Researcher: The binder covers a surface of strands and loops on a Ubiquitin 3 binding protein But2 C-terminal domain-containing protein from Helotiales, of which this may be a single domain.

Target: MKFFISLLPLAAIAAAQDTLAQDGLVPSTLVAPTGDFSLGVWNPMNSWTGKIVNAVAGGFFVGKKANTTSCPTVEGLDCSLFPGNETVLTGGNGTLFLSVAVPGGQQVYVTPSGALGYTPPHTTSKPDGSLVDGFLRYQSQTGGAPIPLSFQDRAFKACPVANEEGVFQIYSQAVGNPEDECVYVQLRTYPGSLHAWQY

Starting minibinder: LLEALYERQGGPPARKTIDENIENNVRRLLKKVRTPEEAEEMIREAEEKLAELDPEEDDPEEIEFYQMRLVIAREALERLRQ

Structure prediction before any mutation:
Amino acid sequence: MKFFISLLPLAAIAAAQDTLAQDGLVPSTLVAPTGDFSLGVWNPMNSWTGKIVNAVAGGFFVGKKANTTSCPTVEGLDCSLFPGNETVLTGGNGTLFLSVAVPGGQQVYVTPSGALGYTPPHTTSKPDGSLVDGFLRYQSQTGGAPIPLSFQDRAFKACPVANEEGVFQIYSQAVGNPEDECVYVQLRTYPGSLHAWQY
Amino acid sequence: LLEALYERQGGPPARKTIDENIENNVRRLLKKVRTPEEAEEMIREAEEKLAELDPEEDDPEEIEFYQMRLVIAREALERLRQ
């Protein structure tokens, strides 16, 4: 229907790939990441490297409790099929979603302030001006170190949450206020395994 | 060292975020580390840790952690001596 980037002069775009901007970012020797993943923060100068990012109350945080999934008691739904109780994501091929079975999914977005959020179950509601395109990850064929997630070719930052000691909220580095008290972080992707009904 | 880190994390797509990580960490480090001697101690500590790790047996992420600390500490030292 429409192009997100108008820089390409010819319809040759359709001959390679149908997603925005990925054609120049993934060398032919890289492989698509397999499976779902969790996110860990990484900064070699920061003592809380390795802490897991959790989806909580519409945002993404470090230092918050991880029990954020639910599965409703409704006729015809077998919740034993959706045992996920950790924050697990899917995508990183342009868009990003929580790994959920609830109809319509739960999409990750970036607000105009740069905060990462996700849609509630059964809605596509998000703050005006939120962006959903530009989440990328990939893995070299040799494997090894975890590959970071990026948004619009930038890493992330972990910003202190007022009146919540030890809690940091995840923001994109690409969008929002450039000066703050945040810590720069990579968000590294690690294999995730369990599918949830909803967050 | 730095070139190996770029290649390990995915080549060209990773360079920008690695460069940003280094720059931001060096600036924050220089708020606490004020003398070349302090930066040299950080370098020695990272080198000692790396010497204890075996690239064929130990966790590559742990090796990368200390390799990046070494890159950051060396850049900080260079700036302290300007």
């Amino acid at each position: 229907m429409k192009f997100f980037i108008s820089l390409l002069p010819l319809a040759a775009i359709a001959a390679a790939q149908d997603t925005l901007a990925q054609d120049g970012l993934v060398p032919s020797t890289l492989v698509a990441p397999t499976g779902d993943f969790s996110l860990g923060v990484w900064n070699p100068m920061n003592s809380w490297t390795g802490k897991i990012v959790n989806a909580v109350a519409g945002g993404f945080f470090v230092g918050k409790k991880a029990n954020t999934t639910s599965c409703p008691t409704v006729e015809g739904l077998d919740c034993s099929l959706f045992p996920g109780n950790e924050t697990v994501l899917t995508g990183g091929n342009g868009t990003l979603f929580l790994s959920v079975a609830v109809p319509g999914g739960q999409q990750v977005y970036v607000t105009p302030s740069g905060a990462l959020g996700y849609t509630p179950p059964h809605t596509t509601s998000k703050p005006d001006g939120s962006l959903v395109d530009g989440f990328l990850r990939y893995q070299s064929q040799t494997g090894g170190a975890p590959i970071p997630l990026s948004f619009q070719d930038r890493a992330f930052k972990a910003c202190p949450v007022a009146n919540e000691e030890g809690v940091f909220q995840i923001y994109s580095q690409a969008v929002g206020n450039p000066e703050d008290e945040c810590v720069y972080v990579q968000l590294r992707t690690y294999p995730g395994s369990l599918h949830a009904w909803q967050y | 060292l730095l070139e190996a880190l770029y290649e390990r994390q995915g080549g060209p797509p990773a360079r920008k975020t690695i460069d940003e990580n280094i720059e931001n960490n060096v600036r924050r480090l220089l708020k606490k580390v004020r003398t070349p001697e302090e930066a040299e101690e950080m370098i020695r500590e990272a080198e000692e840790k790396l010497a204890e790790l075996d690239p064929e047996e130990d966790d590559p992420e742990e090796i990368e952690f200390y390799q990046m600390r070494l890159v950051i500490a060396r850049e900080a030292l260079e700036r302290l001596r300007q």

How do the two meet?

Modeller: The binder's helix 4 lies against target Trp42, Pro44 and Met45 and forms salt bridges with target Arg188. Helix 2 runs past target Arg154 and Tyr184, and helix 1 reaches target Gln186. All the structures and binding outcomes here are computed, and none is measured.

Researcher: What does Q9M do in helix 1?

Modeller: It is strongly disfavored by the calculation. Binder Gln9 hydrogen-bonds to target Gln186, while methionine, lacking the amide, finds no steady partner. The binder shifts, and its Leu29 leaves target Met45. That wider rearrangement may matter more than the lost bond.

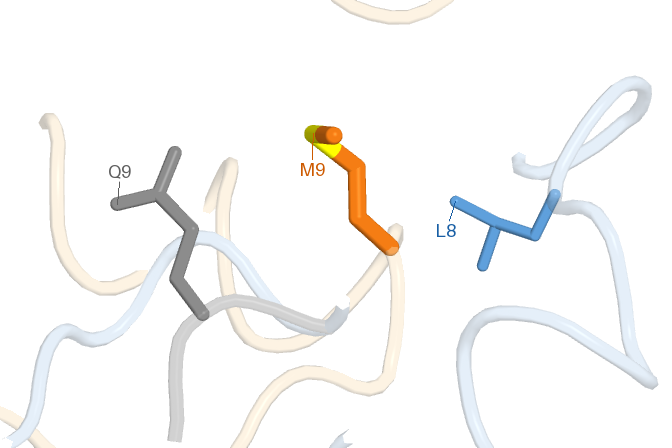
Q9M near target Leu8, with the old binder overlaid on the new pose, the old side chain gray, the new one orange and target residues blue. Dashes in these pictures mark polar contacts in a single prediction; the text goes by what most predictions agree on, which may be fewer bonds.

Researcher: And K16N, in helix 2?

Modeller: The calculation is indifferent. Binder Lys16 rests against target Arg154, positive beside positive, and asparagine gives up both the contact and the repulsion, which may offset each other. The pose moves, and binder Asn21 gains a hydrogen bond to target Gln173.

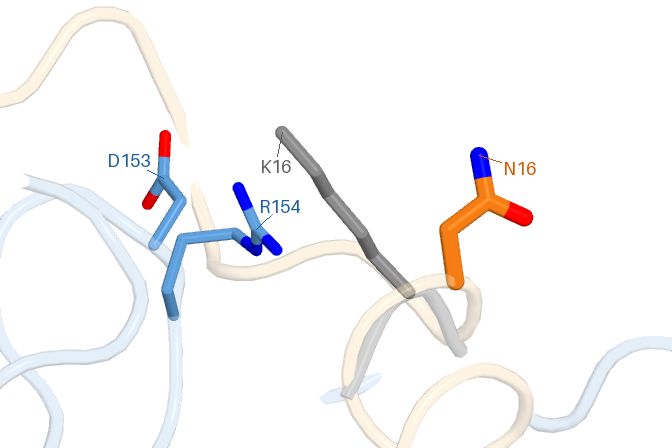
K16N with target Asp153 and Arg154.

Researcher: What about P13L, at the start of that helix?

Modeller: This mutant is expected to be a stronger binder, and it becomes the parent, the design that further changes build on. Binder Pro13 touches target Tyr138, whereas leucine lies against target Asp153. Binder Pro12 also settles on target Leu30, though binder Thr17 leaves target Ala155. A longer nonpolar side chain plausibly fits this edge better.

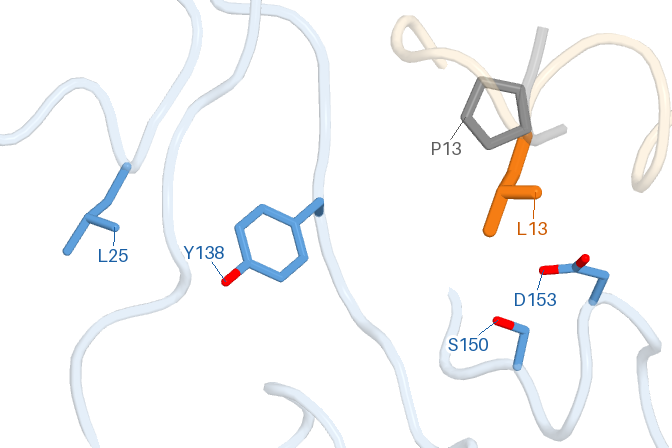
P13L with target Leu25, Tyr138, Ser150 and Asp153.

Researcher: How does K16G+N25S+F65K fare, across helices 2 and 4?

Modeller: It is disfavored by the calculation. Glycine loses the contact that binder Lys16 now makes with target Asp153. Serine drops the hydrogen bond from binder Asn25 to target Asn43 and only grazes target Met45. Lysine at 65 keeps target Pro44 but loses target Thr49. The binder shifts and its Pro12, Leu13 and Leu29 lose their packing, but no single change can be blamed.

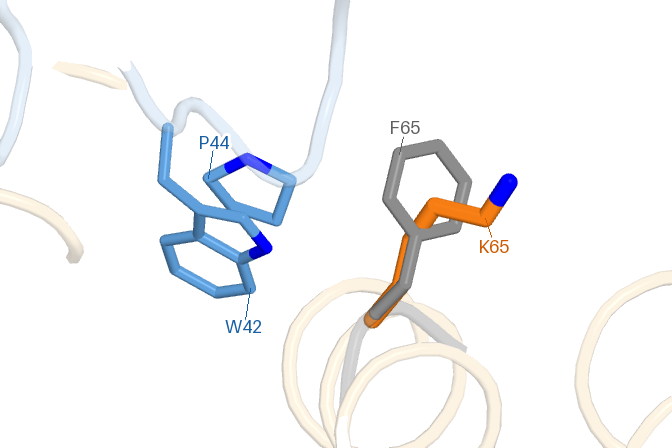
F65K with target Trp42 and Pro44, the old binder overlaid on the new pose.

Researcher: What if helix 2 takes on a charge, with N24E?

Modeller: Predicted binding stays about level. Like binder Asn24, the glutamate leans on target Tyr184, and it adds a hydrogen bond to target Gln173. Such a bond may bring little because it replaces bonds to water.

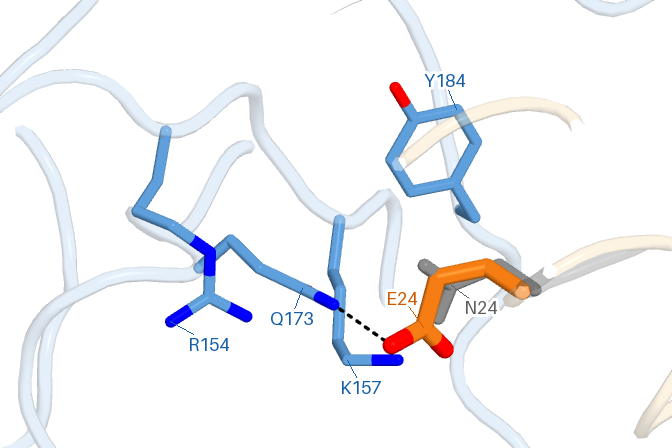
N24E with target Arg154, Lys157, Gln173 and Tyr184.

Researcher: And removing a charge from helix 4, with E61I?

Modeller: The calculation finds little difference. Binder Glu61 has a salt bridge with target Arg188 and a hydrogen bond to target Tyr190, and isoleucine keeps only the packing on target Pro146. Those polar links look dispensable, perhaps because binder Glu64 also pairs with that arginine.

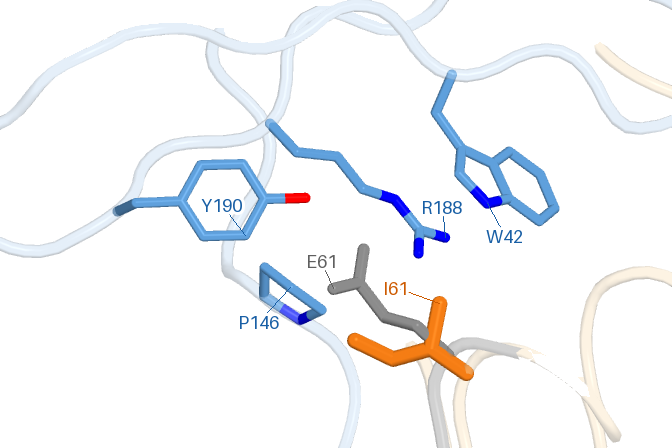
E61I with target Trp42, Pro146, Arg188 and Tyr190.

Researcher: What happens one turn along, with F65L?

Modeller: It is neither favored nor disfavored by the calculation. Binder Phe65 spans target Pro44 and Thr49, while leucine covers just the proline. A smaller hydrophobic side chain seems sufficient here.

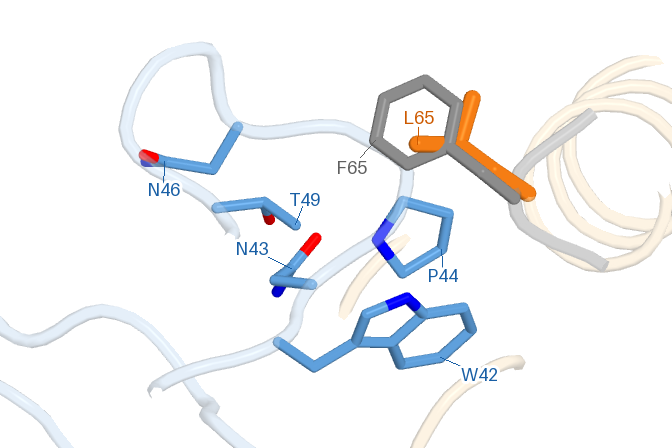
F65L with target Trp42, Asn43, Pro44, Asn46 and Thr49.

Researcher: How about R8Y+N24E+R28N, in helices 1 and 2?

Modeller: The mutant is expected to bind about as well as the parent. Binder Tyr8 retains the arginine's backbone hydrogen bonds to target Gly144 and Ala145 and packs against both. Binder Glu24 stays on target Tyr184, while asparagine at 28 loses the arginine's hydrogen bond to the backbone of target Cys182. A gain and a loss could be cancelling.

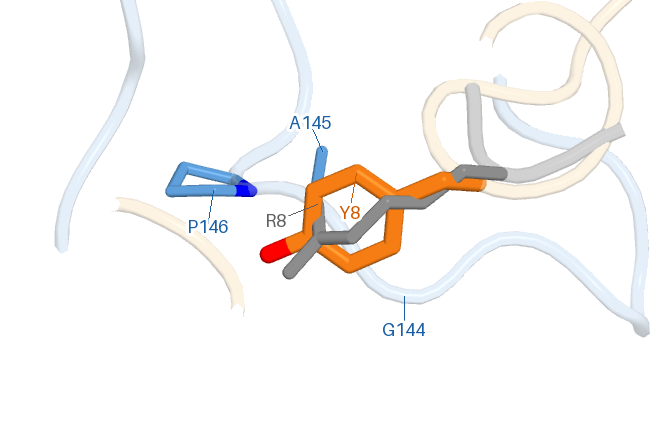
R8Y with target Gly144, Ala145 and Pro146, the old binder overlaid on the new pose.

Researcher: What comes of T17F, in helix 2?

Modeller: The calculation favors it, so it joins P13L in the parent. Binder Thr17 only brushes target Tyr184 and Gln186. Phenylalanine lies against target Pro148, Ser150, Arg154, Ala155 and Gln186, with a backbone hydrogen bond to Tyr184, and binder Asn21 now touches target Pro44. The ring probably fills a hollow that threonine leaves open.

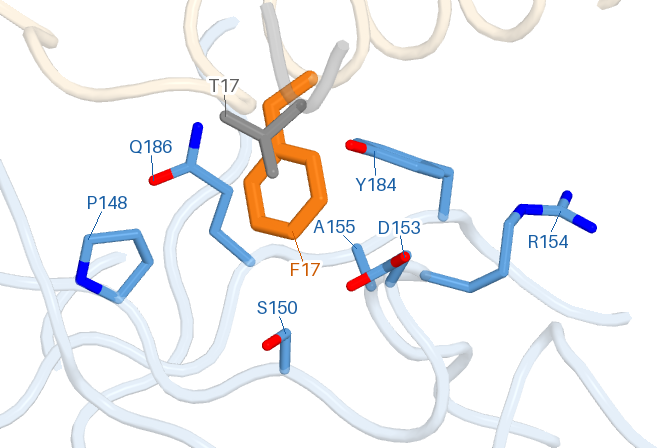
T17F with target Pro148, Ser150, Asp153, Arg154, Ala155, Tyr184 and Gln186.

Researcher: And I72R, in helix 4?

Modeller: This is expected to be a much weaker binder. Binder Ile72 sits against target Met45, but with arginine the complex has no reliable predicted arrangement, so there are no new contacts to describe. A long, charged side chain presumably suits this nonpolar spot poorly.

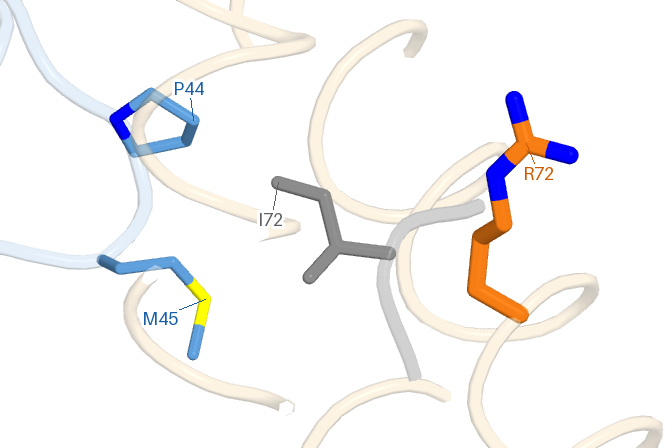
I72R with target Pro44 and Met45, the mutant overlaid on the parent's pose.

Researcher: What does Q9M do on the present parent?

Modeller: This time the calculation is indifferent. Binder Gln9 again gives up its hydrogen bond to target Gln186, but methionine now finds target Pro148. Possibly binder Leu13 and Phe17 hold the pose well enough to absorb the swap. The same change can fare differently in a different background.

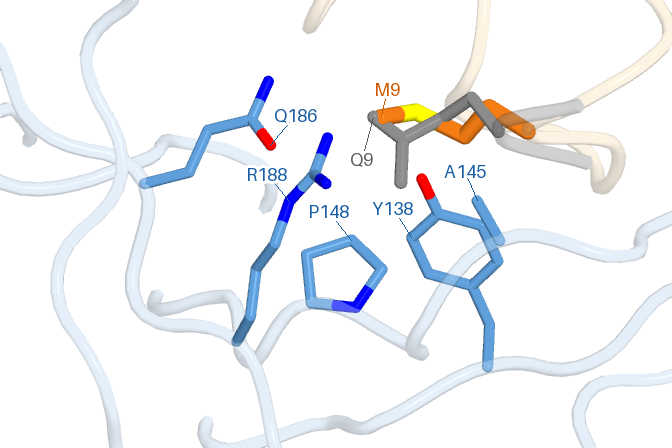
Q9M with target Tyr138, Ala145, Pro148, Gln186 and Arg188, the old binder overlaid on the new pose.

Researcher: What about L13F+F17E+N21S, all in helix 2?

Modeller: The combination is expected to be a weaker binder. Binder Phe13 keeps target Asp153 and adds target Tyr138. Glutamate at 17 keeps the backbone hydrogen bond but none of the ring's packing, and serine at 21 stays on target Tyr184 while losing target Pro44. Given the earlier gain from T17F, losing the ring is the likeliest cause, though it is not isolated here.

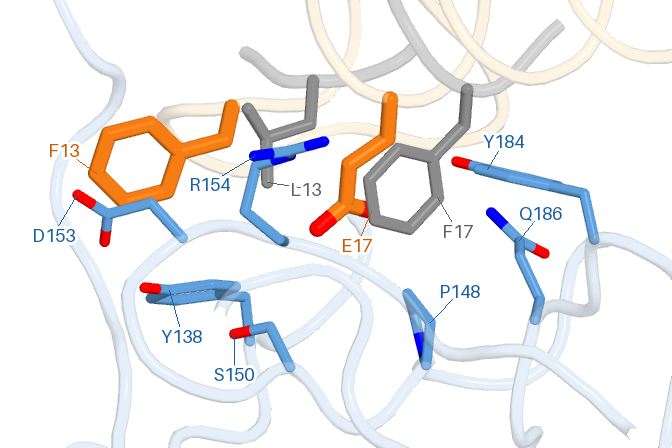
F17E and L13F with target Tyr138, Pro148, Ser150, Asp153, Arg154, Tyr184 and Gln186.

Researcher: And Q9M+N21L+I72V, spread over helices 1, 2 and 4?

Modeller: The calculation disfavors it. Binder Met9 trades the bond to target Gln186 for contact with target Trp42. Binder Leu21 also meets Trp42, keeping target Tyr184 but leaving target Pro44, and binder Val72 stays on target Met45. The pose moves, pulling binder Pro12, Leu13 and Lys16 off their partners. Since Q9M alone is neutral on this parent, suspicion falls on the other changes or on the combination.

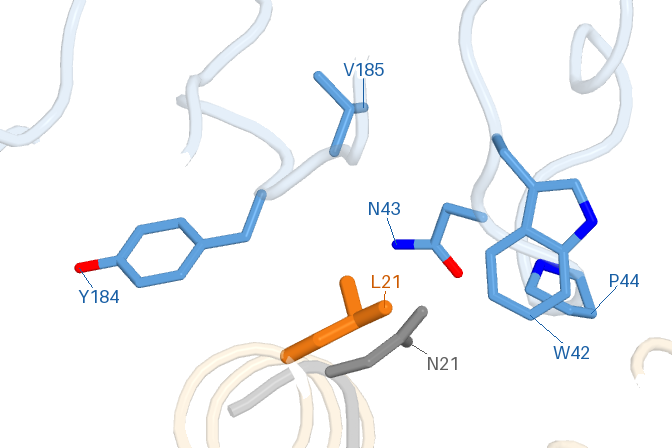
N21L with target Trp42, Asn43, Pro44, Tyr184 and Val185.

Researcher: How does N24E fare alongside binder Phe17?

Modeller: Predicted binding is again essentially unchanged. Asparagine and glutamate both rest on target Tyr184, so this contact appears insensitive to the added charge.

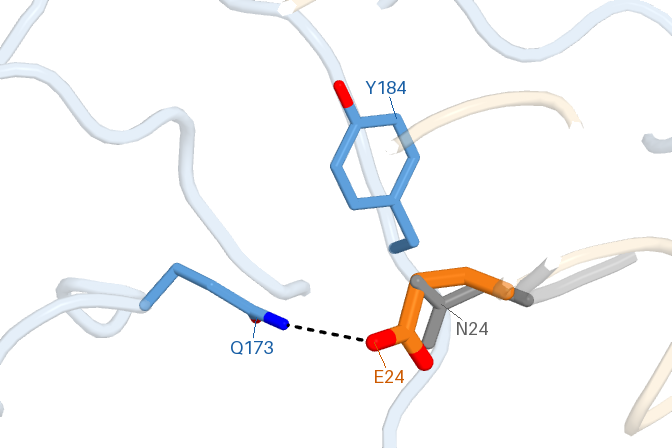
N24E with target Gln173 and Tyr184.

Researcher: What if E20G removes a side chain from helix 2?

Modeller: The mutant is expected to bind much like the parent. Binder Glu20 forms a salt bridge with target Arg154 and lies against target Tyr184, whereas glycine only grazes the tyrosine. Binder Gln9 gains a hydrogen bond to target Arg188. As at position 61, the salt bridge seems expendable.

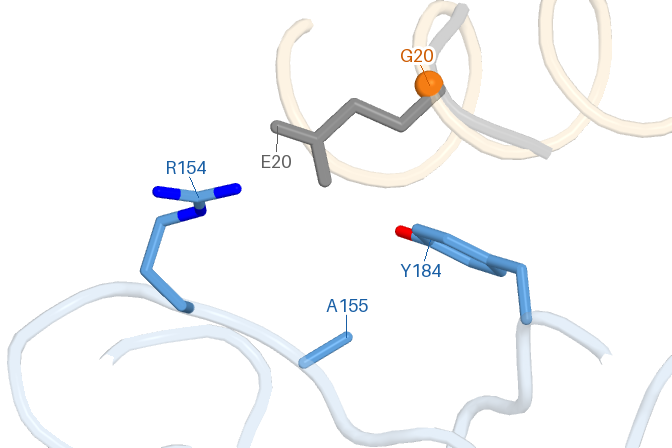
E20G with target Arg154, Ala155 and Tyr184.

Researcher: What about E7F+N25D+K31I, in helices 1 and 2?

Modeller: It is heavily disfavored by the calculation, which cannot place the binder with confidence. In the parent, binder Glu7 just skims target Thr142 and Gly143, and binder Lys31 skims target Asp180. Binder Asn25 is more engaged, bonding to target Asn43 and lying against target Met45. Aspartate would put a charge there and remove a hydrogen-bond donor, which is a plausible but unproven cause.

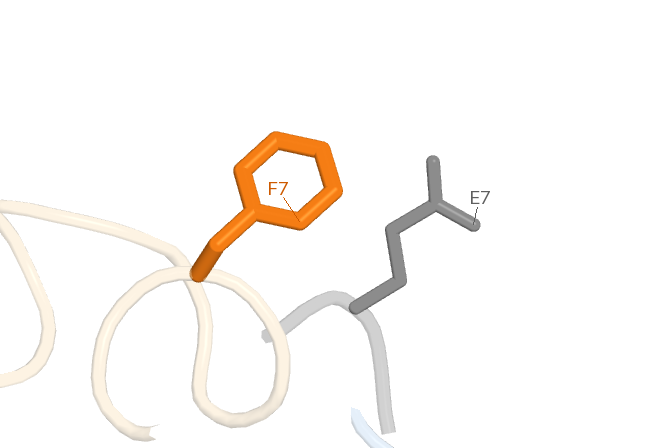
E7F, with the mutant overlaid on the parent's pose and no target residue near enough to draw.

Researcher: And R8Y+Q9M+N21M, in the same helices?

Modeller: This mutant is favored by the calculation, and all its changes are kept. Binder Tyr8 preserves the arginine's contacts with target Gly144 and Ala145 and adds a hydrogen bond to the Gly144 backbone. Binder Met9 gives up the bond to target Gln186 and makes only glancing contacts. Binder Met21 extends the asparagine's reach from target Pro44 and Tyr184 to Trp42, Asn43 and Gln186, although binder Phe17 leaves Gln186. Flexible methionine may fit where branched leucine moves the pose, but neither is tried alone, so the credit stays with the combination.

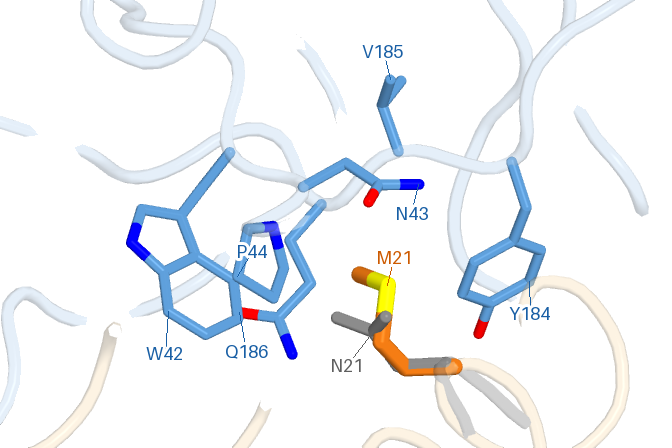
N21M with target Trp42, Asn43, Pro44, Tyr184, Val185 and Gln186.

Researcher: Which design comes out best overall?

Modeller: That last mutant, which carries R8Y+Q9M+P13L+T17F+N21M relative to the start. It is expected to be a much stronger binder than the starting design, and its interface is predicted with confidence.

Final design: LLEALYEYMGGPLARKFIDEMIENNVRRLLKKVRTPEEAEEMIREAEEKLAELDPEEDDPEEIEFYQMRLVIAREALERLRQ

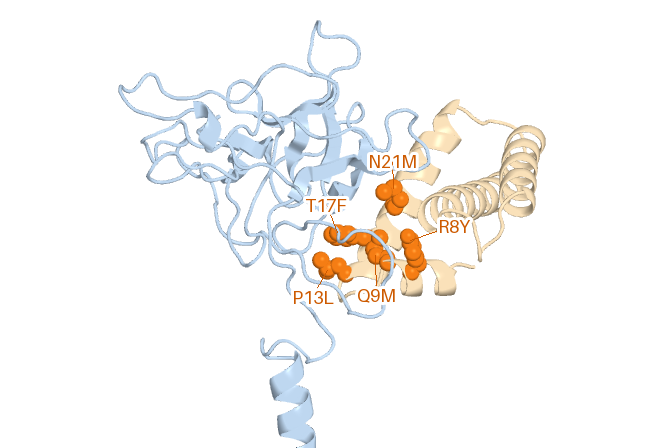
The whole final complex, with the target pale blue, the binder pale orange and side chains that differ from the start as orange spheres.

Researcher: So what does this target want from a binder?

Modeller: The predictions favor close, largely nonpolar packing. On helix 2, that means leucine at 13 against target Asp153 and an aromatic ring at 17 among target Pro148, Ser150, Arg154 and Ala155. Methionine at 21, between target Trp42 and Tyr184, and tyrosine at 8, on the target's Gly144 loop, have support only as part of a combination.

They also favor keeping the target's Trp42, Pro44 and Met45 covered. Binder Ile72 and either phenylalanine or leucine at 65 serve there, beside Met68 and Arg69, which are never varied. Binder Asn25 is best retained, since both mutants that replace it are disfavored, though each has other changes.

Binder positions 16, 20, 24 and 61 tolerate the single changes tried, even the loss of a salt bridge, while position 9 depends on its background. The predictions argue against arginine at 72 and, less directly, against a negative charge at 17 or 25.